Stepwise changes to an antibody Fv against an acetyltransferase

Target, an acetyltransferase: MFLQHKGTNELVEILDMATLYDPCQKRVMGRSHAGEEMQEPESYLKFEMAFPSGESLPLCWIDPDYRVREKSGKELTYKG

Starting Fv, with heavy and light chains each numbered sequentially: VH: QVQLVQSGAEVKKPGASVKVSCKASGYTFTSISIHWVRQAPGQGLEWMGYIILNSGLAKYNEKFKGKATMTSDTSASTAYMELSSLRSDDTAVYYCAREGRRKSGLAYWGQGTTVTVSS VL: DIVMTQSPSTLSASVGDRVTITCKASQSVGGLLAWYQQKPGKAPKLLISDATKLQSGVPSRFSGSGSGTEFTLTISSLQPDDFATYFCQQGYDLPDTFGQGTKLEIK

Computed backbone of the complex, before any changes:
């Protein structure tokens, strides 16, 4: 899976999908696809990432309390 | 360069509240997090939580839910932390800090705000 | 919560000594472990990110190692400026947690 860094528009290959889906972990290991050479894996902050379409990540990947927010009628998509 | 500048020292009586500010500068986009860390006199560091400036989304250490309220003002690039119902054991230095983008750890720290609670 | 335990709590050493501080996590934190230096009256300073990655401007006598549950900070040749308190911190699982600190004192 590829995500995009919001500030740089850099494409980042996600290396650990279980970590991405776990709202208790604020970081996910990824590899930048900027340039021609293989980049070293780095730990990226989920709230600085979006889908390549520009859509925000689901709140259930970022916020351990998303079920409380869902019951209040708030959106489940993290805006950032 | 990244800078975090905090509001000045506060002396309060038990039962009062205090609001600490943290102004961030040197950022090129608004999706940044500010962490809050406290240090009681002669003690270690405790993580209190973080807030994302542009959205106001906050995550609290469970220990500080009901004690601390984190808010933000995106137009001023400022995070706030309010402590309510102050007790003498809330006496501490309160730091704001920003996490590294591509590596773990709090790379940038404010100068700290001393809050003293005494009768 | 992941408990971070540092040892020793206090360490006395002389200029020129090689010193090692350890940090043990109650469960795996992968490589997401940071080391900080703090001097009295000052904010902590980040020395090491991701267990081993030296921050810009930090002297090369500092190094970090380890993964999973056991980590070390090493100062290869102690300098007068290195007498301070050192903290480890995991950023793997919320809530973030710090070790209790290691005070490095002049002998």
């Amino acid at each position: 899976m590829f995500l995009q860094h919001k500030g740089t528009n850099e494409l980042v290959e996600i290396l650990d999908m279980a970590t991405l889906y776990d709202p208790c972990q604020k970081r996910v290991m990824g590899r930048s696809h900027a340039g021609e050479e293989m980049q070293e894996p780095e730990s990226y902050l989920k709230f600085e990432m979006a889908f390549p379409s520009g859509e925000s990540l689901p709140l259930c990947w970022i916020d351990p309390d998303y079920r409380v927010r869902e019951k209040s009628g708030k959106e489940l998509t993290y805006k950032g | 360069q990244v800078q975090l500048v905090q509001s000045g020292a506060e002396v309060k009586k038990p039962g009062a509240s205090v609001k600490v500010s943290c102004k961030a500068s040197g950022y090129t986009f608004t999706s940044i997090s500010i962490h809050w860390v406290r240090q009681a006199p002669g003690q270690g560091l405790e993580w209190m939580g973080y807030i994302i400036l542009n959205s106001g989304l906050a995550k609290y250490n469970e220990k500080f839910k009901g004690k601390a309220t984190m808010t933000s003002d995106t137009s001023a690039s400022t995070a706030y932390m309010e402590l309510s119902s102050l007790r003498s054991d809330d006496t501490a230095v309160y730091y704001c800090a920003r996490e590294g983008r591509r590596k773990s750890g709090l790379a940038y720290w404010g100068q700290g705000t001393t809050v003293t609670v005494s009768s | 919560d992941i408990v971070m335990t540092q040892s020793p709590s206090t360490l006395s050493a002389s200029v020129g000594d090689r010193v090692t501080i350890t940090c043990k996590a109650s469960q795996s934190v992968g490589g997401l472990l940071a080391w900080y230096q703090q001097k009295p009256g000052k904010a902590p300073k980040l020395l090491i990110s991701d267990a081993t990655k030296l921050q810009s401007g930090v002297p090369s006598r500092f190094s970090g190692s380890g993964s999973g549950t056991e980590f070390t900070l090493t100062i290869s040749s102690l300098q007068p400026d290195d007498f301070a308190t050192y903290f480890c911190q995991q950023g793997y699982d919320l809530p973030d947690t710090f070790g209790q600190g290691t005070k490095l004192e002049i002998k």

Every structure and binding effect described here was predicted by computation rather than measured.

Step 1. The heavy Ile52Tyr/Lys103Ser/Ser104Asn variant was predicted to bind less avidly than the parent sequence, here the starting Fv. Heavy Ile52 had rested against target Phe47 and Tyr78, Lys103 had made a backbone hydrogen bond to target Arg27, and Ser104 had only grazed the surface. The variant could not be placed reliably and was dropped. Tyrosine may have crowded the aromatic patch, but no change was isolated.

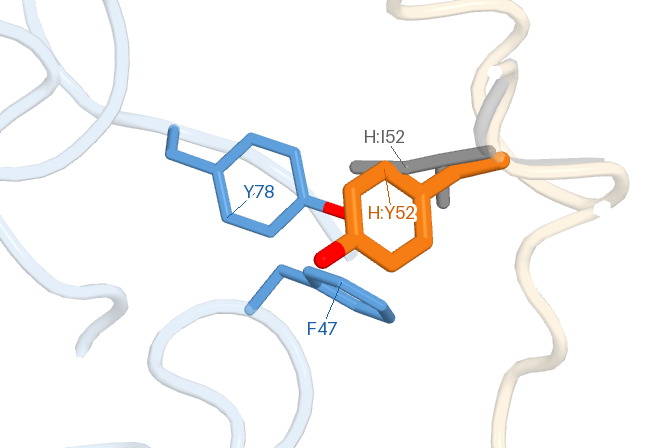
Heavy Ile52Tyr overlaid on the parent pose near target Phe47 and Tyr78, with the old side chain gray, the new one orange and target residues blue. Throughout, dashed lines are the polar contacts of just the one model drawn; some don't hold up in repeat predictions, and the text doesn't count them.

Step 2. For heavy Leu57Val/Lys59Asn with light Asp96Thr, the forecast was worse binding. The changes shortened heavy Leu57, which had touched target Tyr78, and removed the charges that paired heavy Lys59 with target Asp65 and light Asp96 with target Lys26. Without a dependable model the effects could not be separated, and the parent sequence stood.

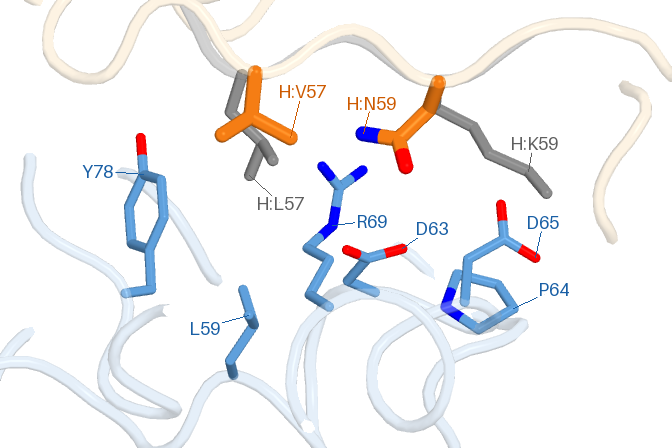
Heavy Leu57Val/Lys59Asn overlaid on the parent pose, with target Pro64, Asp65 and Tyr78.

Step 3. Heavy Asn54Arg had an unfavorable computed effect on binding. The asparagine had only brushed target Gly80, and the variant had no well-defined pose, so the contacts did not explain the loss. Asparagine was retained.

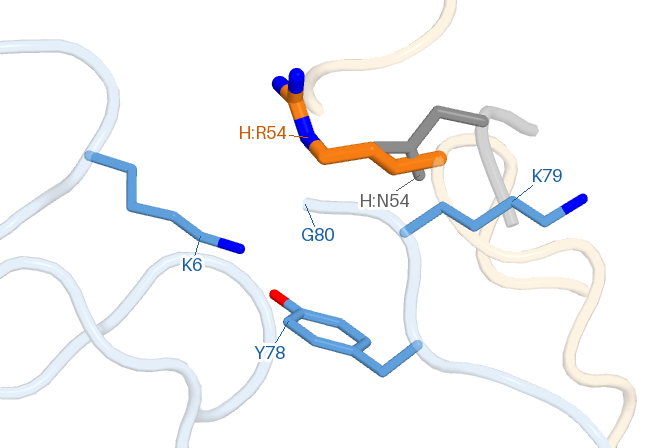
Heavy Asn54Arg near target Lys6, Tyr78, Lys79 and Gly80.

Step 4. Light Asp96Lys yielded a binder expected to grip about as firmly as the parent sequence. Reversing the charge broke the salt bridge with target Lys26, and the lysine found no lasting partner. The Fv also took a different pose, so the tie did not show that the bridge was dispensable in the original one. The change was not kept.

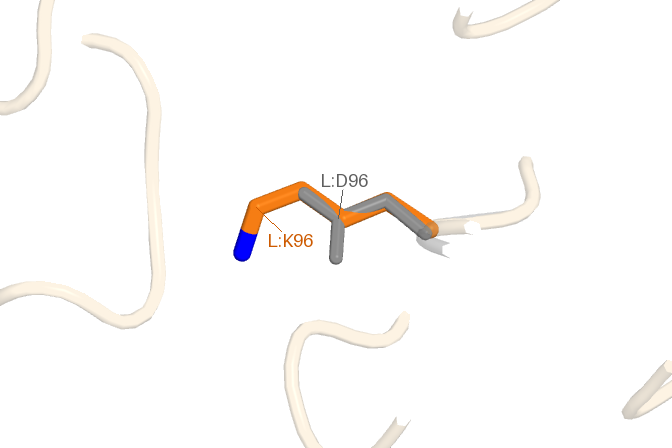
Light Asp96Lys, with the parent overlaid on the new pose and no target residue near enough to draw.

Step 5. With heavy Ser104Asn and light Asp93Arg, the modelled complex was far tighter than the parent's. Light Asp93 had scarcely reached the target, whereas arginine formed a salt bridge with target Asp22 and lay against Cys24. Heavy Asn104 remained marginal. Elsewhere, heavy Glu99 shifted its packing from target Arg27 to Leu45, heavy Arg102 gained a backbone hydrogen bond to target Ser43, and heavy Arg98 lost its bridge to target Glu48. Replacing an acid with a long cation near target Asp22 was the likeliest source of the gain, though it was not tested alone. The variant became the parent sequence.

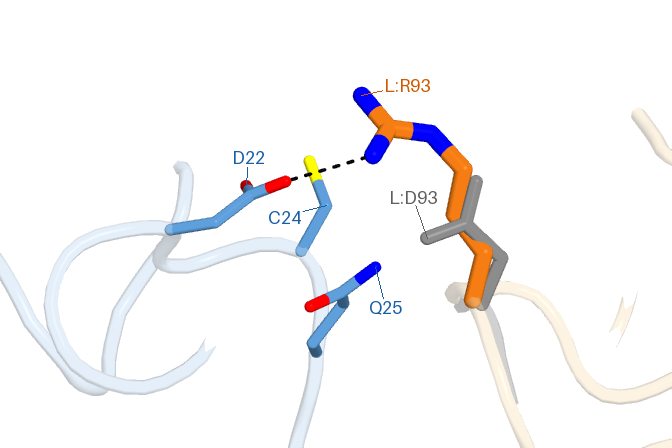
Light Asp93Arg with target Asp22, Cys24 and Gln25.

Step 6. Heavy Phe29Leu/Asn104Pro with light Arg93Ile came next, and the prediction was sharply reduced binding. Isoleucine could not replace the charge pairing of light Arg93 with target Asp22. Heavy Phe29 had touched target Gly7, and proline may have distorted the heavy CDR3 loop. No trustworthy pose distinguished these causes, and the variant was discarded.

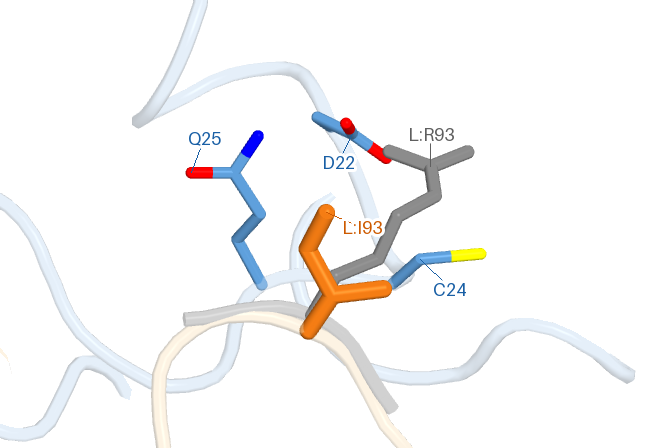
Light Arg93Ile with target Asp22, Cys24 and Gln25.

Step 7. The variant carrying heavy Ile52Phe and light Arg93Asp was expected to bind far less avidly than the parent sequence. It returned an acid to the vicinity of target Asp22 and put a ring where isoleucine had fitted against target Phe47 and Tyr78. Repulsion and crowding were both plausible, but the pose was uncertain. Neither change was kept.

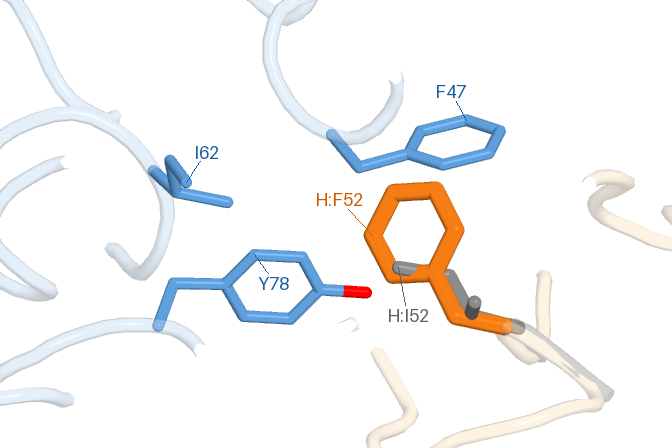
Heavy Ile52Phe overlaid on the parent pose, with target Phe47, Ile62 and Tyr78.

Step 8. For heavy Ile52Phe/Glu99Met, the prediction was much worse binding. Heavy Glu99 had formed salt bridges with target Lys26 and Arg27 while touching Leu45. Methionine offered nonpolar surface but no charge, and the larger side chain beside target Phe47 may have added to the cost. No reliable complex emerged, and the parent sequence stood.

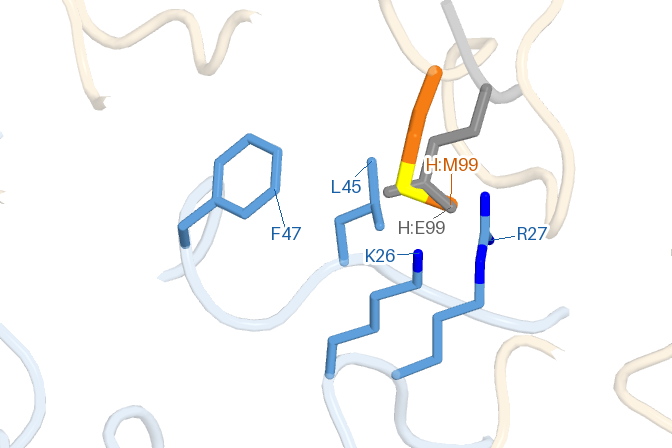
Heavy Glu99Met with target Lys26, Arg27, Leu45 and Phe47.

Step 9. Heavy Asn54Arg, repeated on the newer parent sequence, was again computed to be unfavorable. Neither residue held a persistent target contact. Heavy Ile32 gained contact with target Leu45, while heavy Arg101 lost its packing against target Glu48. Repulsion from nearby target Lys6 and Lys79 was possible, but the contacts gave no clear cause. The change was rejected.

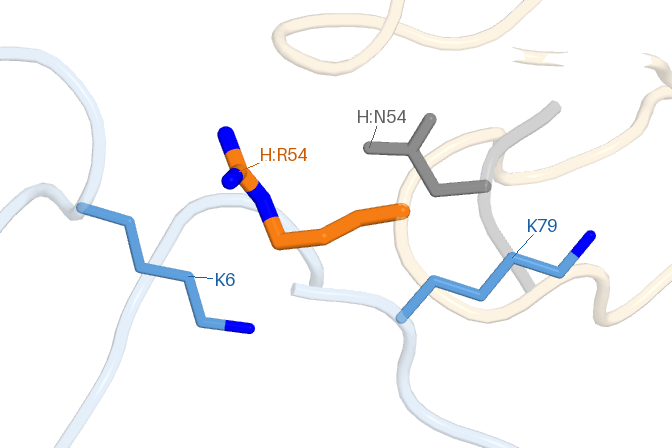
Heavy Asn54Arg near target Lys6 and Lys79.

Step 10. Heavy Glu99Ile yielded a binder predicted to grip far less firmly than the parent sequence. It had no dependable pose and was dropped. This lone change showed that the position mattered, probably because a branched hydrocarbon could not stand in for a carboxylate beside target Lys26 and Arg27.

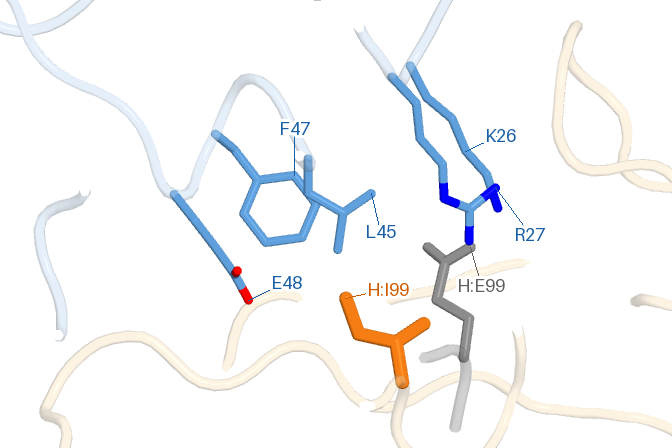
Heavy Glu99Ile with target Lys26, Arg27, Leu45, Phe47 and Glu48.

Step 11. The complex with the heavy Glu99Lys variant was computed to be far weaker than the parent's. A cation replaced the acid that had paired with target Lys26 and Arg27, presumably turning attraction into repulsion, although the geometry was unresolved. Glutamate stayed.

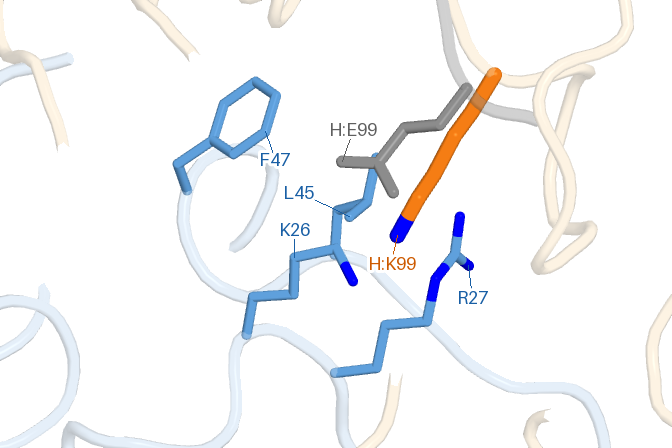
Heavy Glu99Lys overlaid on the parent pose, with target Lys26, Arg27, Leu45 and Phe47.

Step 12. Heavy Gly100Ile/Arg102Tyr/Lys103Tyr followed, and the predicted result was reduced binding. Heavy Arg102 had bridged target Glu10 and Glu42, lain against Tyr44 and hydrogen-bonded to Ser43. In the variant's altered pose, its replacement met target Pro64 instead, and heavy positions 100 and 103 lost their backbone hydrogen bonds to target Arg27. Losing the cation may have freed the loop from the acidic patch, but no change could be singled out, and none was kept.

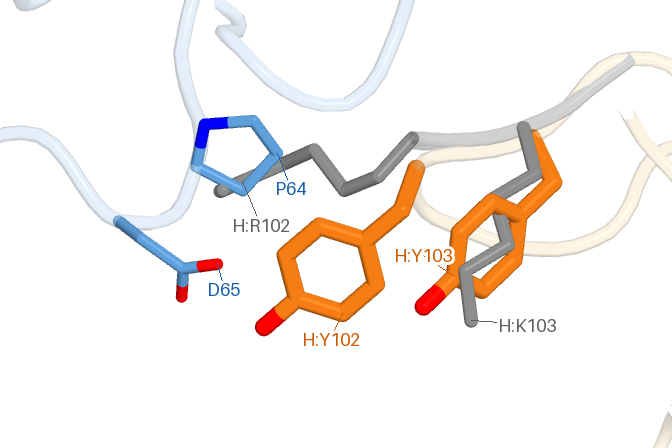
Heavy Arg102Tyr/Lys103Tyr near target Pro64 and Asp65, with the parent overlaid on the new pose.

Step 13. The heavy Phe29Leu/Glu99Gln variant was predicted to bind far less avidly than the parent sequence. Glutamine preserved the shape of glutamate without its charge, which again pointed to the bridges with target Lys26 and Arg27. The accompanying change beside target Gly7 and an uncertain pose left this an inference. The variant was set aside.

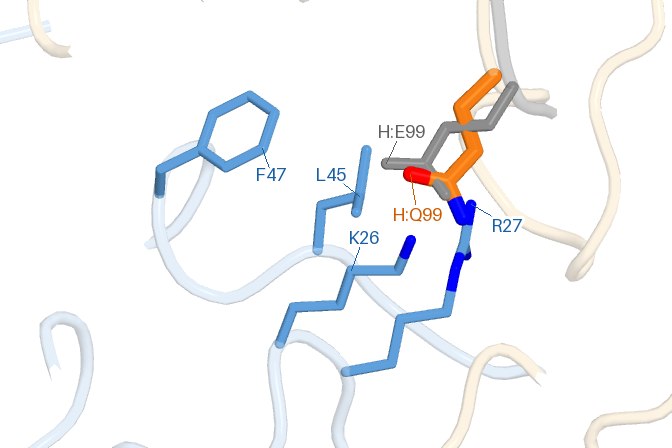
Heavy Glu99Gln with target Lys26, Arg27, Leu45 and Phe47.

Step 14. For heavy Ser31Ile with light Leu32Ser, the forecast was essentially unchanged binding. Heavy Ile31 kept contact with target Phe47 and also reached Lys6, while light Ser32 gave up the leucine's contact with target Arg27. Heavy Arg102 exchanged its hydrogen bonds to target Ser43 for a bridge to Glu48. Gains and losses may have cancelled, and the parent sequence remained.

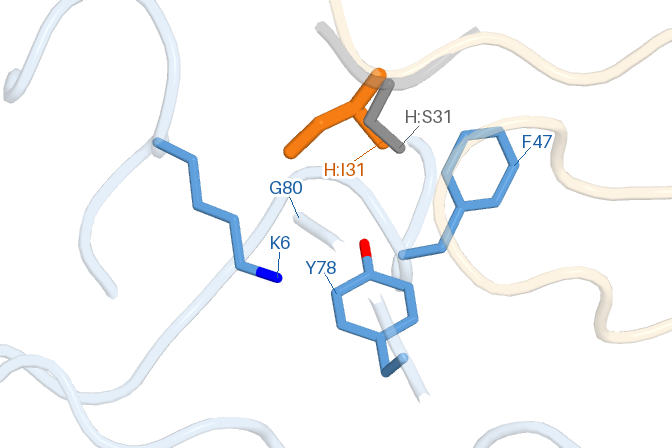
Heavy Ser31Ile with target Lys6, Phe47, Tyr78 and Gly80.

Step 15. Light Asp50Glu had an unfavorable predicted effect. Both acids only skimmed target Ser43. Heavy Glu99 moved its packing from target Leu45 to Arg27, and light Leu32 lost contact with that arginine. The longer side chain may have disturbed its neighbors, since its own contacts explained little. Aspartate was retained.

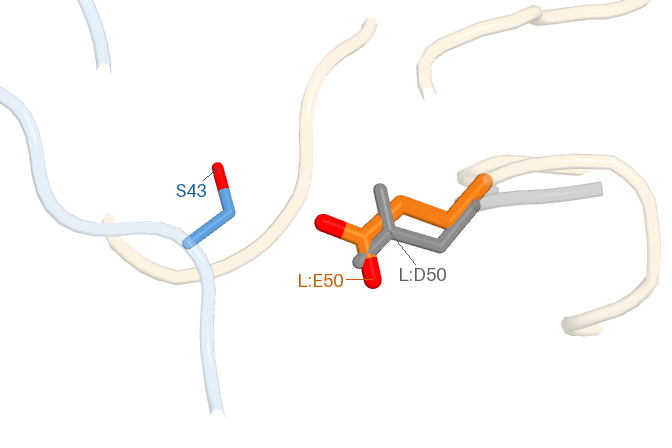
Light Asp50Glu beside target Ser43.

Step 16. Heavy Phe29Gly yielded a binder modelled to grip about as firmly as the parent sequence. Contact with target Gly7 disappeared, with no other shifts. The ring thus seemed to contribute little, making heavy Phe29Leu a less likely cause of the losses in steps 6 and 13. The change was not adopted.

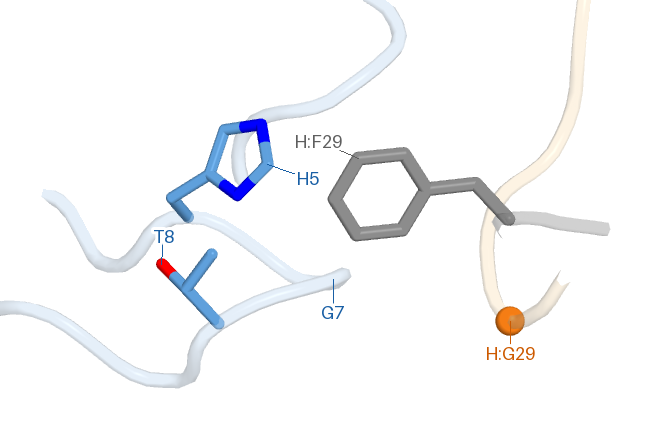
Heavy Phe29Gly with target His5, Gly7 and Thr8.

Step 17. The complex with the heavy Gly100Leu variant was predicted to be tighter than the parent's. Leucine kept the backbone hydrogen bond to target Arg27 and added nothing new, so the contacts did not explain the gain. It may have steadied the loop in a way that the beta-branched isoleucine of step 12, amid other changes, did not. The variant became the parent sequence.

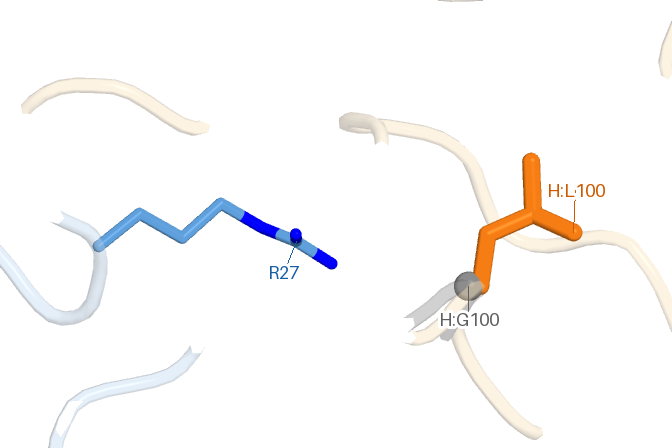
Heavy Gly100Leu beside target Arg27.

Step 18. Heavy Ser31Val/Ile52Val/Lys59Pro was examined, and the prediction was enhanced binding. Both valines kept contact with target Phe47, although heavy position 52 no longer reached target Tyr78. Proline retained the lysine's contact with target Pro64 but not Asp63. Heavy Tyr50 newly met target Phe47, and heavy Leu57 met target Ile62. Together, the compact nonpolar residues may have let this face settle closer, and all were kept.

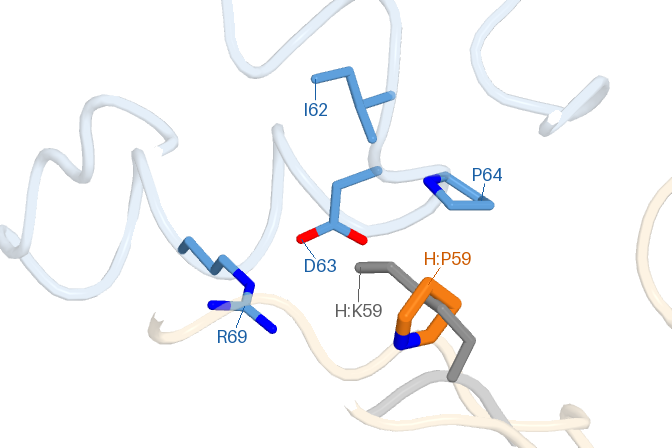
Heavy Lys59Pro with target Ile62, Asp63, Pro64 and Arg69.

The best design carried heavy Ser31Val/Ile52Val/Lys59Pro/Gly100Leu/Ser104Asn and light Asp93Arg. It was predicted to bind far better than the starting Fv, with moderate confidence in its modelled interface.

Final sequence: VH: QVQLVQSGAEVKKPGASVKVSCKASGYTFTVISIHWVRQAPGQGLEWMGYIVLNSGLAPYNEKFKGKATMTSDTSASTAYMELSSLRSDDTAVYYCARELRRKNGLAYWGQGTTVTVSS VL: DIVMTQSPSTLSASVGDRVTITCKASQSVGGLLAWYQQKPGKAPKLLISDATKLQSGVPSRFSGSGSGTEFTLTISSLQPDDFATYFCQQGYRLPDTFGQGTKLEIK

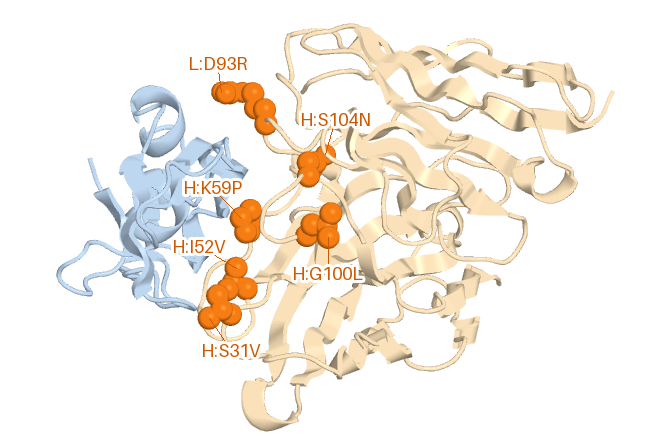
The whole final complex, with the target pale blue, the binder pale orange and side chains that differ from the start as orange spheres.

The predictions favored a binder that matched the target's charges. The clearest requirement was glutamate at heavy 99, facing target Lys26 and Arg27. Support for arginine at light 93, opposite target Asp22, and at heavy 102, opposite target Glu10 and Glu42, came from contacts and combined changes. In the final model, heavy 100, 101 and 103 held target Arg27 through backbone hydrogen bonds, with leucine preferred to glycine at 100, and light Asp96 paired with target Lys26. Around target Phe47 and Pro64, compact nonpolar residues at heavy 31, 52 and 59 were favored as a group, while heavy 29 needed no large side chain. The predictions argued against removing or reversing the charge at heavy 99, arginine at heavy 54, glutamate at light 50 and, less certainly because they were never tried alone, aromatic rings at heavy 52.